An antibody Fv against a YciI family protein

The starting design is an antibody Fv that sits against a helical face and the adjoining loops of a YciI family protein from Actinomycetes. All structures and binding effects described here come from computation, not measurement.

Target sequence: MADARTPSLLREDYWLVLSRPLPSTTAADIAALVDEHLAWLLVLESDGKILMSGPFLEGPAVGPGSGITVLRADSAEEASRLASQDPFVVAGLRTFDTYRWQLNEGSIGITVSLGTGTYTWH

Starting design: VH: EVKLVESGGGLVQPGGSLKLSCATSGFPFRFFDLYWVRQNSEKRLEWVAFIYNKDGDTFYADIVKGRFTISRDNAKNTLYLQMSRLKSEDTAMYYCTRAFDLDWLLPDDFAFISDWGQGTLVTVSA VL: DIQMTQTTSSLSASLGDRVTISCRASQDIDGKLNWYQQKPDGTVKLLIFYADNLHSGVPSRFSGSGSGTDYSLTISNLEQEDIATYFCQQDYSLPITFGGGTKLEIL

A model of the two together, with the target as the first chain:
């Protein structure tokens, strides 16, 4: 019968974009392009291209505009193309590296409150 | 181009009510906190109210607390100020403003008012 | 509440001059000091944020400095368009508060 079980991993592949500022990039440089950068992210999200995205807030090598964006893309070339359209990249304020990243483990909980139209992360 | 356009000002009697609106465009409204700031006849600027970007917490200057309500409609990209029990000292030019708080993007906590509307005049007079 | 003081309410200068406008906070505000320009028509624009960061589109003749409780806005090579009232503002804590303004007139 079911004597032993091997864990089953999700094995969903994504493209992780790791973004870093150039040494010369200032807070003012980033602030000047925030609206354009957010517009780019919202287009990608609307097109279903983003799994998740966010900045680094603390840690080694944290700087203006540092963070990750995890993309749904068919290839490294597509992931790099999408990331290269970032207004921060176009303006020379940050660079990025792409990684083929496999999502294997984790749990995501969401409670949706139908009466108020709100949700909560768990 | 970022735009913030206030409306709803006018002449009102003491004890009266007004609702100010601020229509915005040119930026992703739901990601930004907003203030109402007013300038009195002596040209002093003072903060009136603040609302977080997630329809979250609101904060008020002590002199308007309990009389004014700030609210936002992220679907309409619009900020509101409901003013009640108006007093002569509430006479001012009311500015809608966009707050930049870049702690979600920068390691330092930089905060400032990035954009101001043209203002709408509220006159409270018997 | 944090009081912001601009002791000079009015300042006159000539085209091409260099002027400095002072602002003092009632406590240390950790450099969280912003400067705004209000033109005679009432239009308000950000000039400087976090003491010394020049906002996009602001001419380089504007600069900010200071730390702790004492801050300054410097305008070099004054031009006619610089006729305005200049306000400092702290963003260290709520309530955010403004200085009383310094009106700049050009002779």
């Amino acid at each position: 019968m079911a004597d032993a079980r091997t864990p089953s991993l999700l094995r969903e592949d994504y493209w992780l974009v790791l973004s870093r500022p150039l040494p010369s990039t200032t807070a003012a440089d980033i602030a000047a392009l925030v609206d354009e950068h957010l517009a780019w992210l919202l287009v990608l999200e609307s097109d279903g291209k983003i799994l998740m995205s966010g900045p680094f807030l603390e840690g080694p090598a944290v700087g203006p505009g540092s963070g990750i964006t995890v993309l749904r893309a068919d290839s490294a070339e597509e992931a790099s193309r999408l990331a290269s359209q970032d207004p921060f990249v176009v303006a020379g304020l940050r660079t990025f590296d792409t990684y083929r990243w496999q999502l294997n483990e984790g749990s995501i909980g969401i409670t949706v409150s139908l009466g108020t139209g709100t949700y909560t992360w768990h | 181009e970022v735009k913030l356009v206030e409306s709803g000002g006018g002449l009102v009697q003491p004890g009266g009510s007004l609702k100010l609106s601020c229509a915005t465009s040119g930026f992703p409204f739901r990601f930004f906190d907003l203030y109402w700031v007013r300038q009195n006849s002596e040209k002093r600027l003072e903060w009136v109210a603040f609302i977080y970007n997630k329809d979250g917490d609101t904060f008020y200057a002590d002199i308007v607390k309990g009389r004014f309500t700030i609210s936002r409609d992220n679907a309409k990209n619009t900020l509101y100020l409901q003013m009640s029990r108006l007093k002569s000292e509430d006479t001012a030019m009311y500015y809608c403003t966009r707050a930049f708080d870049l702690d979600w993007l920068l390691p330092d906590d930089f905060a400032f008012i990035s954009d101001w509307g043209q203002g709408t005049l509220v006159t409270v007079s018997a | 509440d944090i009081q912001m003081t601009q002791t000079t309410s009015s300042l006159s200068a000539s085209l091409g001059d260099r002027v400095t406008i002072s602002c003092r906070a009632s406590q240390d505000i950790d450099g969280k000091l912003n400067w705004y320009q209000q033109k005679p028509d009432g239009t308000v624009k950000l000039l400087i944020f976090y003491a010394d960061n020049l906002h996009s589109g602001v001419p380089s003749r504007f600069s900010g400095s200071g730390s702790g409780t004492d801050y300054s806005l410097t305008i070099s090579n004054l031009e006619q368009e610089d006729i305005a009232t200049y306000f400092c503002q702290q963003d260290y804590s709520l309530p955010i508060t403004f200085g009383g303004g310094t009106k700049l007139e050009i002779l």

Numbering is sequential along each chain. In CDR-H1, heavy-chain Pro28, Phe31 and Phe32 gather around target Leu38, the first two also reaching Leu42. CDR-H3 covers a nonpolar surface that includes target Ala27, Ile30, Val34 and Phe88. Within that loop, heavy-chain Arg98 forms a salt bridge with target Asp35, and heavy-chain Leu105 shares a backbone hydrogen bond with target Gly65. Light-chain Phe49 and Ser56 meet target Ala28 and Ala32, respectively. Each candidate is built on, and compared with, the best design so far, the incumbent.

Relative to the start, heavy-chain Phe110Tyr with light-chain Asn53Gln/Pro95Gly strengthens the predicted association. Position 110 loses its contact with target Ala27, position 53 still only grazes target Ala28, and position 95 stays off the interface. Heavy-chain Trp104 gains target Ile30 and Pro55 while its neighbours lose some contacts, so CDR-H3 may settle better overall. All three edits are carried forward.

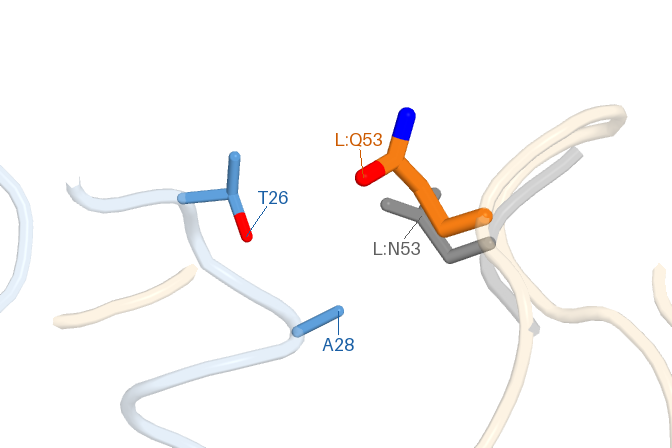
Light-chain Asn53Gln near target Thr26 and Ala28, with the old side chain gray, the new one orange and target residues blue. In every panel, a dashed line is a polar contact in that particular model; only those that persist from model to model count as bonds in the text.

For heavy-chain Phe31Leu/Ala111Ile with light-chain Ser93Thr, computed affinity declines from the incumbent. Leucine meets target Leu38 and Leu42 just as phenylalanine does, and the other two sites make no lasting contact. Heavy-chain Leu102 and Leu105 lose contacts along the target's helical face, but the cause cannot be traced to one edit.

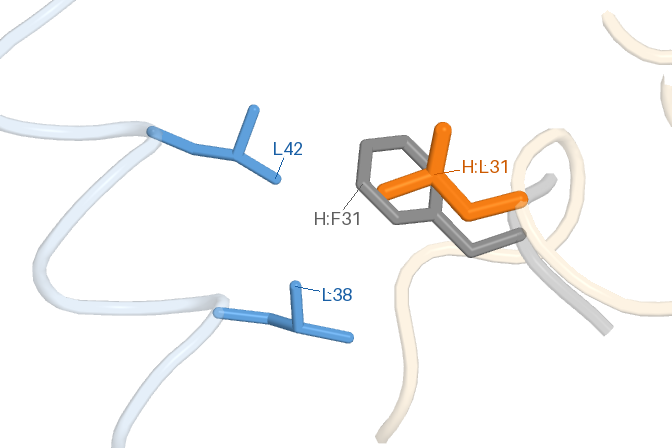
Heavy-chain Phe31Leu beside target Leu38 and Leu42.

With heavy-chain Pro28Phe in place, the Fv is predicted to bind better. The incumbent's proline reaches only target Leu38, whereas phenylalanine spans Leu38, Ala39 and Leu42. The larger ring probably buries more of this hydrophobic side of the helix. The edit is kept.

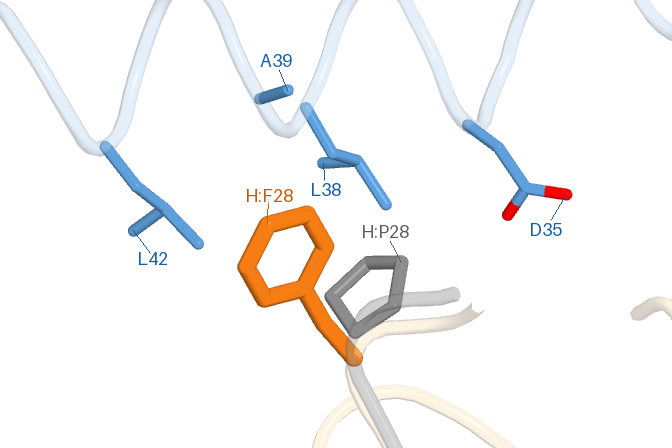
Heavy-chain Pro28Phe with target Asp35, Leu38, Ala39 and Leu42.

For modelled binding, heavy-chain Asp103Glu is essentially inconsequential. Either acid merely brushes target Leu57, so the extra methylene preserves the charge and finds no new partner. The incumbent stands.

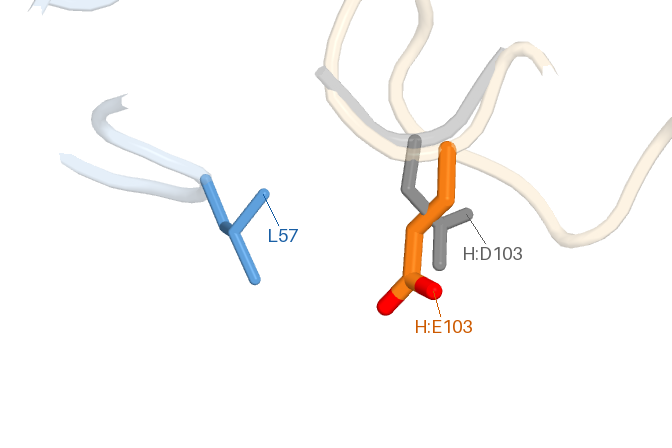
Heavy-chain Asp103Glu near target Leu57.

With heavy-chain Leu106Met/Tyr110Ile and light-chain Tyr92Leu, predicted affinity increases. At 106, leucine rests on target Ala27 alone, while methionine adds Ile30 and Pro64, its long, flexible side chain apparently suiting the space between helix and loop. The new isoleucine skims target Ala27, and the light-chain site remains out of contact. Heavy-chain Leu105 also recovers its hydrogen bond to target Gly65, which had lapsed. The three edits enter the incumbent together, their shares unresolved.

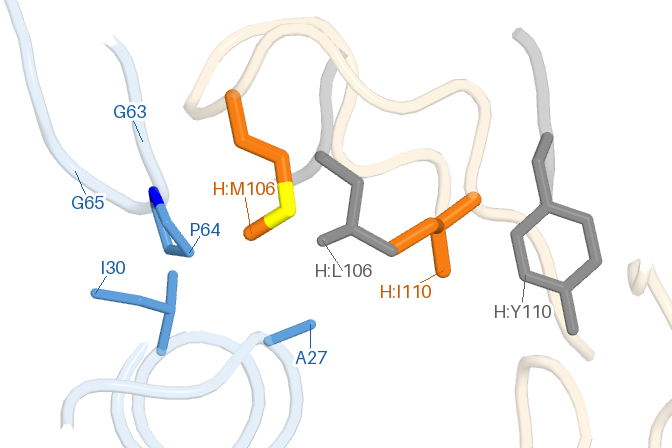
Heavy-chain Leu106Met/Tyr110Ile with target Ala27, Ile30 and Pro64, the old binder laid onto the new pose.

The candidate with heavy-chain Phe100Pro/Asp103Glu and light-chain Phe49Thr behaves in the model as a severely compromised binder. Proline gives up target Val34. Light-chain Phe49 by now covers target Ala27, Ala28 and Ala31, while threonine scarcely reaches Ala28. The glutamate settles against target Pro55 and is neutral when tried alone, which points to the two ring replacements as the likelier cause.

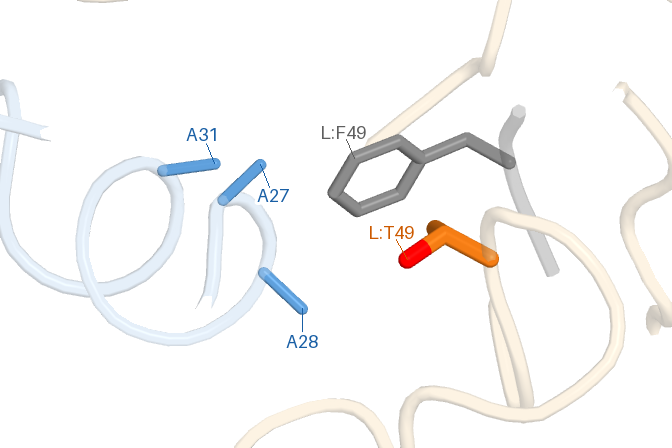
Light-chain Phe49Thr with target Ala27, Ala28 and Ala31.

Relative to the incumbent, heavy-chain Leu102Tyr with light-chain Phe49Val/Leu54Arg weakens the predicted association. Tyrosine trades several glancing contacts for a firmer one with target Ala27, and arginine remains at the fringe of target Ala28. Valine, however, loses the alanine patch entirely. Alanines protrude little, so covering them may take a large, flat partner.

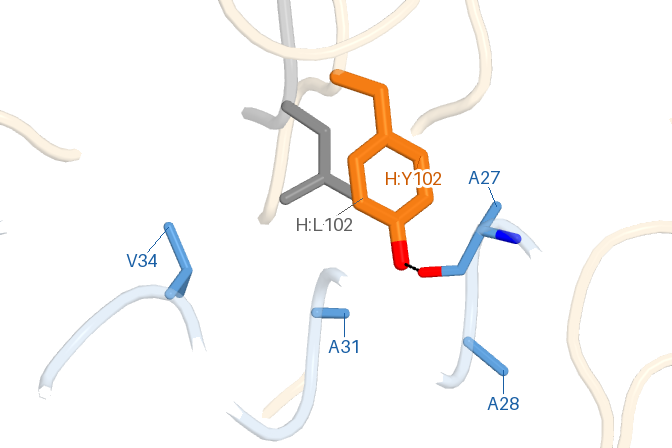
Heavy-chain Leu102Tyr with target Ala27, Ala28, Ala31 and Val34.

For heavy-chain Phe28His/Pro107Ala/Phe112Leu, computed affinity falls far below the incumbent's. Histidine keeps target Leu38, Ala39 and Leu42, but offers them a more polar ring. Alanine retains proline's contact with target Leu57 and loses Val62, while position 112 drops a faint contact with target Ala31. Heavy-chain Leu105 loses target Phe88 and its bond to Gly65, suggesting that CDR-H3 is partly unseated.

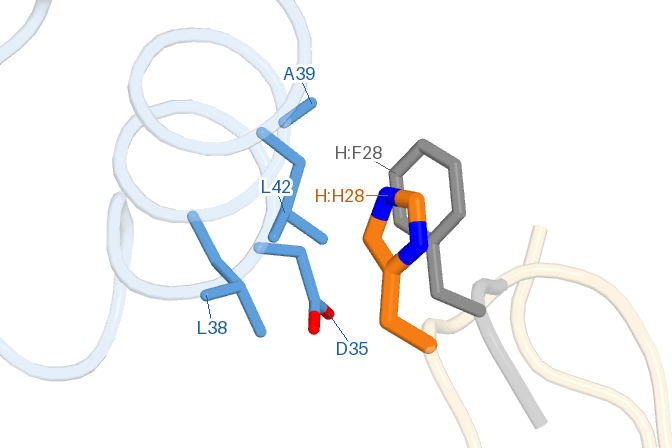
Heavy-chain Phe28His with target Asp35, Leu38, Ala39 and Leu42.

With heavy-chain Phe28Val/Phe31Trp and light-chain Phe49Leu in place, the Fv is expected to bind much worse. Of their predecessors' partners, valine keeps only target Leu42 and leucine only target Ala28. Tryptophan, despite its size, reaches just the same target Leu38 and Leu42. Reduced coverage of two hydrophobic patches plausibly explains the loss.

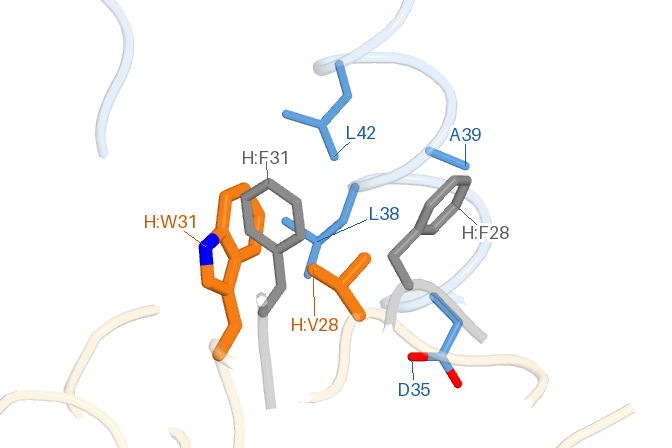
Heavy-chain Phe28Val/Phe31Trp with target Asp35, Leu38, Ala39 and Leu42.

For modelled binding, heavy-chain Phe100Arg/Leu102Tyr with light-chain Phe49Leu is harmful. Arginine keeps target Val34 and adds Ala31, but placing a charge on this nonpolar surface probably carries a desolvation cost. Tyrosine leaves the helical face and only skims target Pro55, and the light-chain leucine falls short of target Ala31.

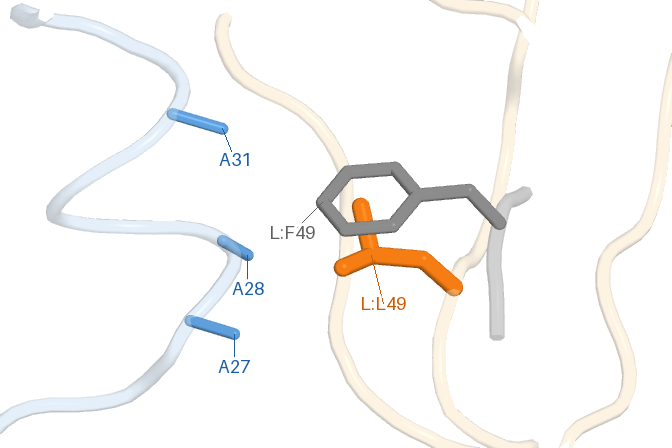
Light-chain Phe49Leu with target Ala27, Ala28 and Ala31.

With heavy-chain Phe31Leu/Ala99Tyr/Met106Ile, predicted affinity is roughly maintained. Isoleucine preserves methionine's contacts with target Ala27, Ile30 and Pro64, leucine keeps target Leu38 but loses Leu42, and position 99 stays out of contact. Positions 31 and 106 seem to tolerate other hydrophobic residues, though opposing effects could cancel. The edits are not kept.

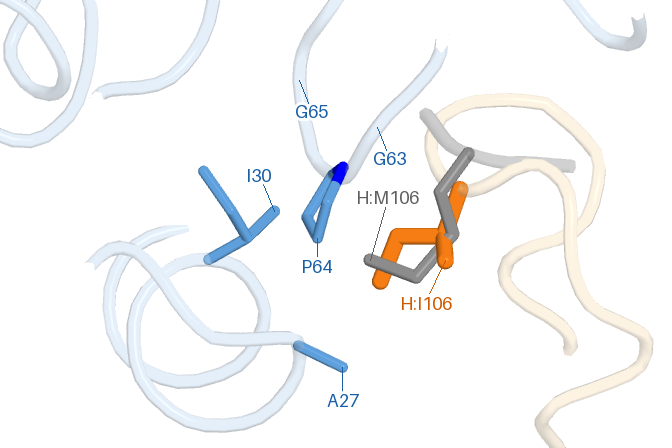
Heavy-chain Met106Ile with target Ala27, Ile30 and Pro64.

The light-chain Asp30Ser candidate behaves in the model much like the incumbent, which stays. Neither residue engages the target from this CDR-L1 position, so removing the charge presumably matters little.

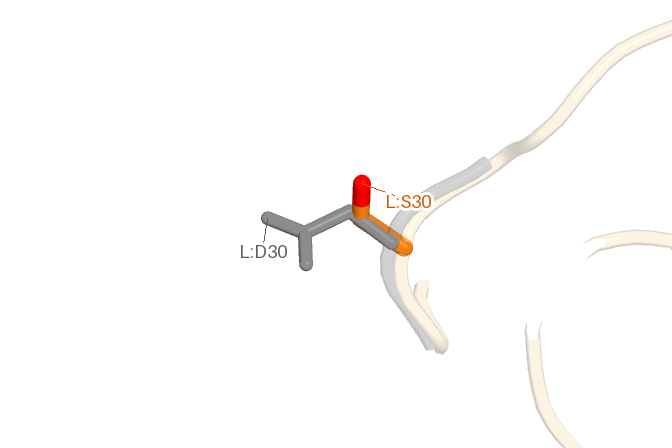
Light-chain Asp30Ser, with no target residue close enough to draw.

Relative to the incumbent, heavy-chain Phe100Leu/Pro107Met with light-chain Ser56Gln weakens the computed association. Leucine hardly reaches target Val34, and methionine abandons target Leu57 and Val62 for Ala27 and Pro64. Neighbouring heavy-chain Met106 loses target Ala27 and Ile30, as though displaced. Glutamine keeps serine's contact with target Ala32, so the CDR-H3 edits look more responsible.

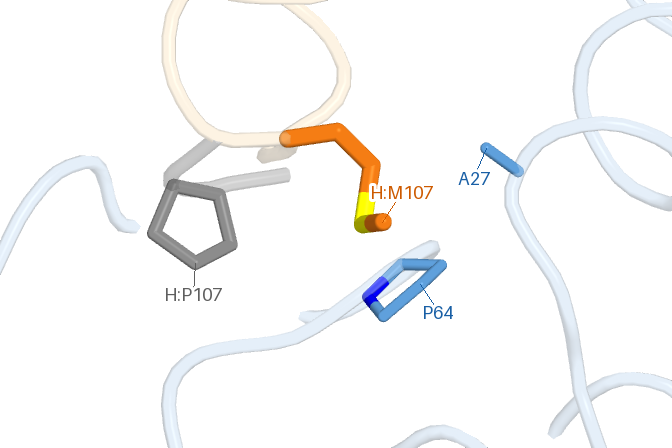
Heavy-chain Pro107Met with target Ala27 and Pro64, the old binder laid onto the new pose.

For heavy-chain Asp55Asn, predicted affinity shows no real departure from the incumbent. This CDR-H2 site makes no lasting target contact as either acid or amide, and the aspartate is retained.

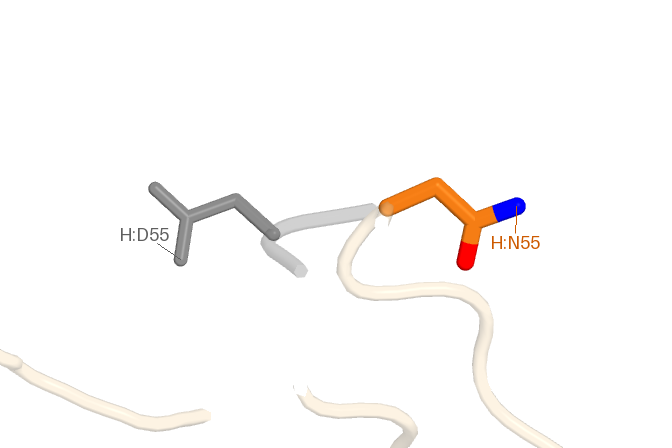
Heavy-chain Asp55Asn, the old binder laid onto the new pose, with no target residue close enough to draw.

With heavy-chain Leu105Ile/Pro107Arg and light-chain Leu54Asp in place, the Fv is predicted to bind worse. Isoleucine preserves the contacts with target Ile30 and Phe88 and the bond to Gly65. Arginine keeps target Val62 but loses Leu57, and may fit this nonpolar spot less well than compact, rigid proline. Aspartate stays marginal to target Ala28, while adjacent light-chain Gln53 loses a hydrogen bond to the backbone of target Ala27, another possible cost.

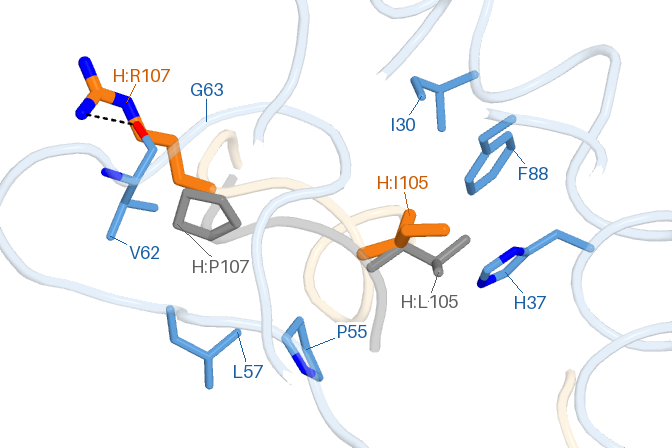
Heavy-chain Leu105Ile/Pro107Arg with target Ile30, Leu57, Val62 and Phe88.

For modelled binding, heavy-chain Asn53Tyr/Asp103Gly/Asp108Gly is beneficial. The contacts do not explain why: position 103 still grazes target Pro55 and Leu57, and the others remain off the interface. Shedding two negative charges near an acidic target, or freeing the CDR-H3 backbone, might help. This candidate becomes the incumbent.

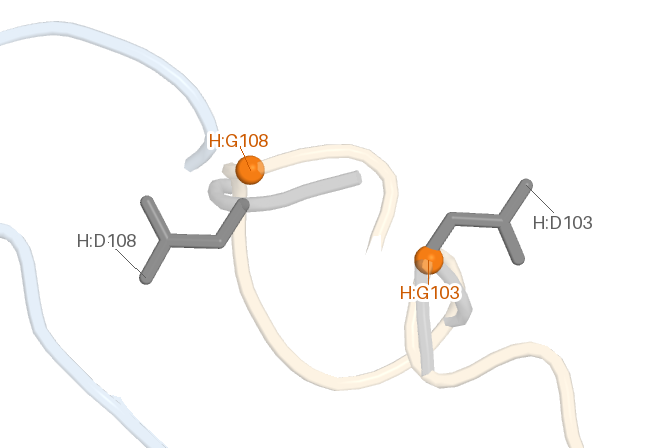
Heavy-chain Asp103Gly/Asp108Gly, with no target residue close enough to draw.

With heavy-chain Phe28Met/Gly103Phe and light-chain Phe49Tyr, predicted affinity decreases sharply. Methionine still spans target Leu38, Ala39 and Leu42, and the new phenylalanine only brushes target Pro55. Tyrosine holds just Ala28 of the target's alanine patch, and light-chain Gln53 loses its bond to target Ala27. The added hydroxyl may be poorly accommodated, though losing the glycine or the ring at 28 could also contribute.

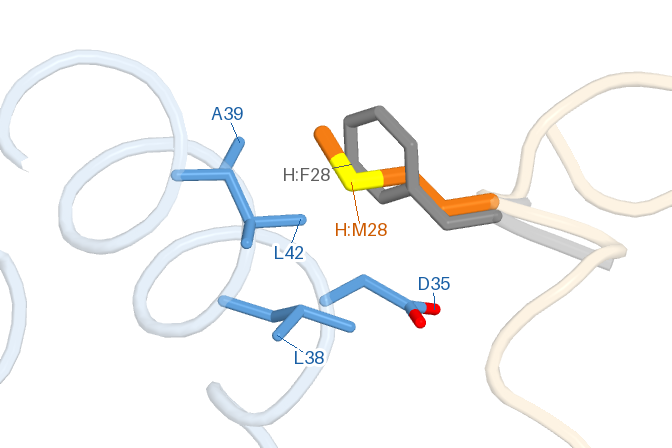
Heavy-chain Phe28Met with target Asp35, Leu38, Ala39 and Leu42.

The best design overall carries heavy-chain Pro28Phe/Asn53Tyr/Asp103Gly/Leu106Met/Asp108Gly/Phe110Ile and light-chain Asn53Gln/Tyr92Leu/Pro95Gly. It is predicted to bind far better than the start, and its interface is modelled with confidence.

Final design: VH: EVKLVESGGGLVQPGGSLKLSCATSGFFFRFFDLYWVRQNSEKRLEWVAFIYYKDGDTFYADIVKGRFTISRDNAKNTLYLQMSRLKSEDTAMYYCTRAFDLGWLMPGDIAFISDWGQGTLVTVSA VL: DIQMTQTTSSLSASLGDRVTISCRASQDIDGKLNWYQQKPDGTVKLLIFYADQLHSGVPSRFSGSGSGTDYSLTISNLEQEDIATYFCQQDLSLGITFGGGTKLEIL

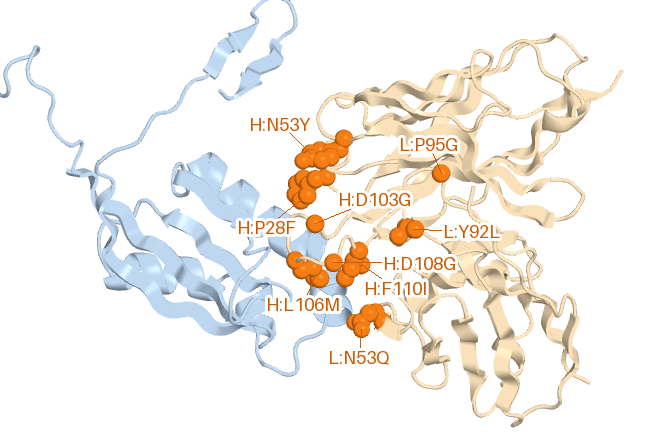
The final complex, with the target pale blue, the binder pale orange and side chains that differ from the start as orange spheres.

The predictions favor broad hydrophobic coverage of this target's helical face, with phenylalanine at heavy-chain 28 over target Leu38, Ala39 and Leu42, at heavy-chain 100 against target Val34, and at light-chain 49 across target Ala27, Ala28 and Ala31. Only the first is supported by an isolated edit. Heavy-chain Phe31, Phe32 and Trp104 surround target Leu38, while heavy-chain Leu105, methionine or isoleucine at 106, and Pro107 extend the coverage from target Ile30 to the neighbouring loops. The favored design also has polar anchors, joining heavy-chain Arg98 to target Asp35, the backbone of heavy-chain Leu105 to target Gly65, and light-chain Gln53 to the backbone of target Ala27 and Ala28. Glycine appears suitable at heavy-chain 103 and 108.

The predictions disfavor smaller or more polar replacements for the phenylalanines at heavy-chain 28 and 100 and light-chain 49, charge on the nonpolar patches, and loss of heavy-chain Pro107, although each of these cautions rests on edits made in combination.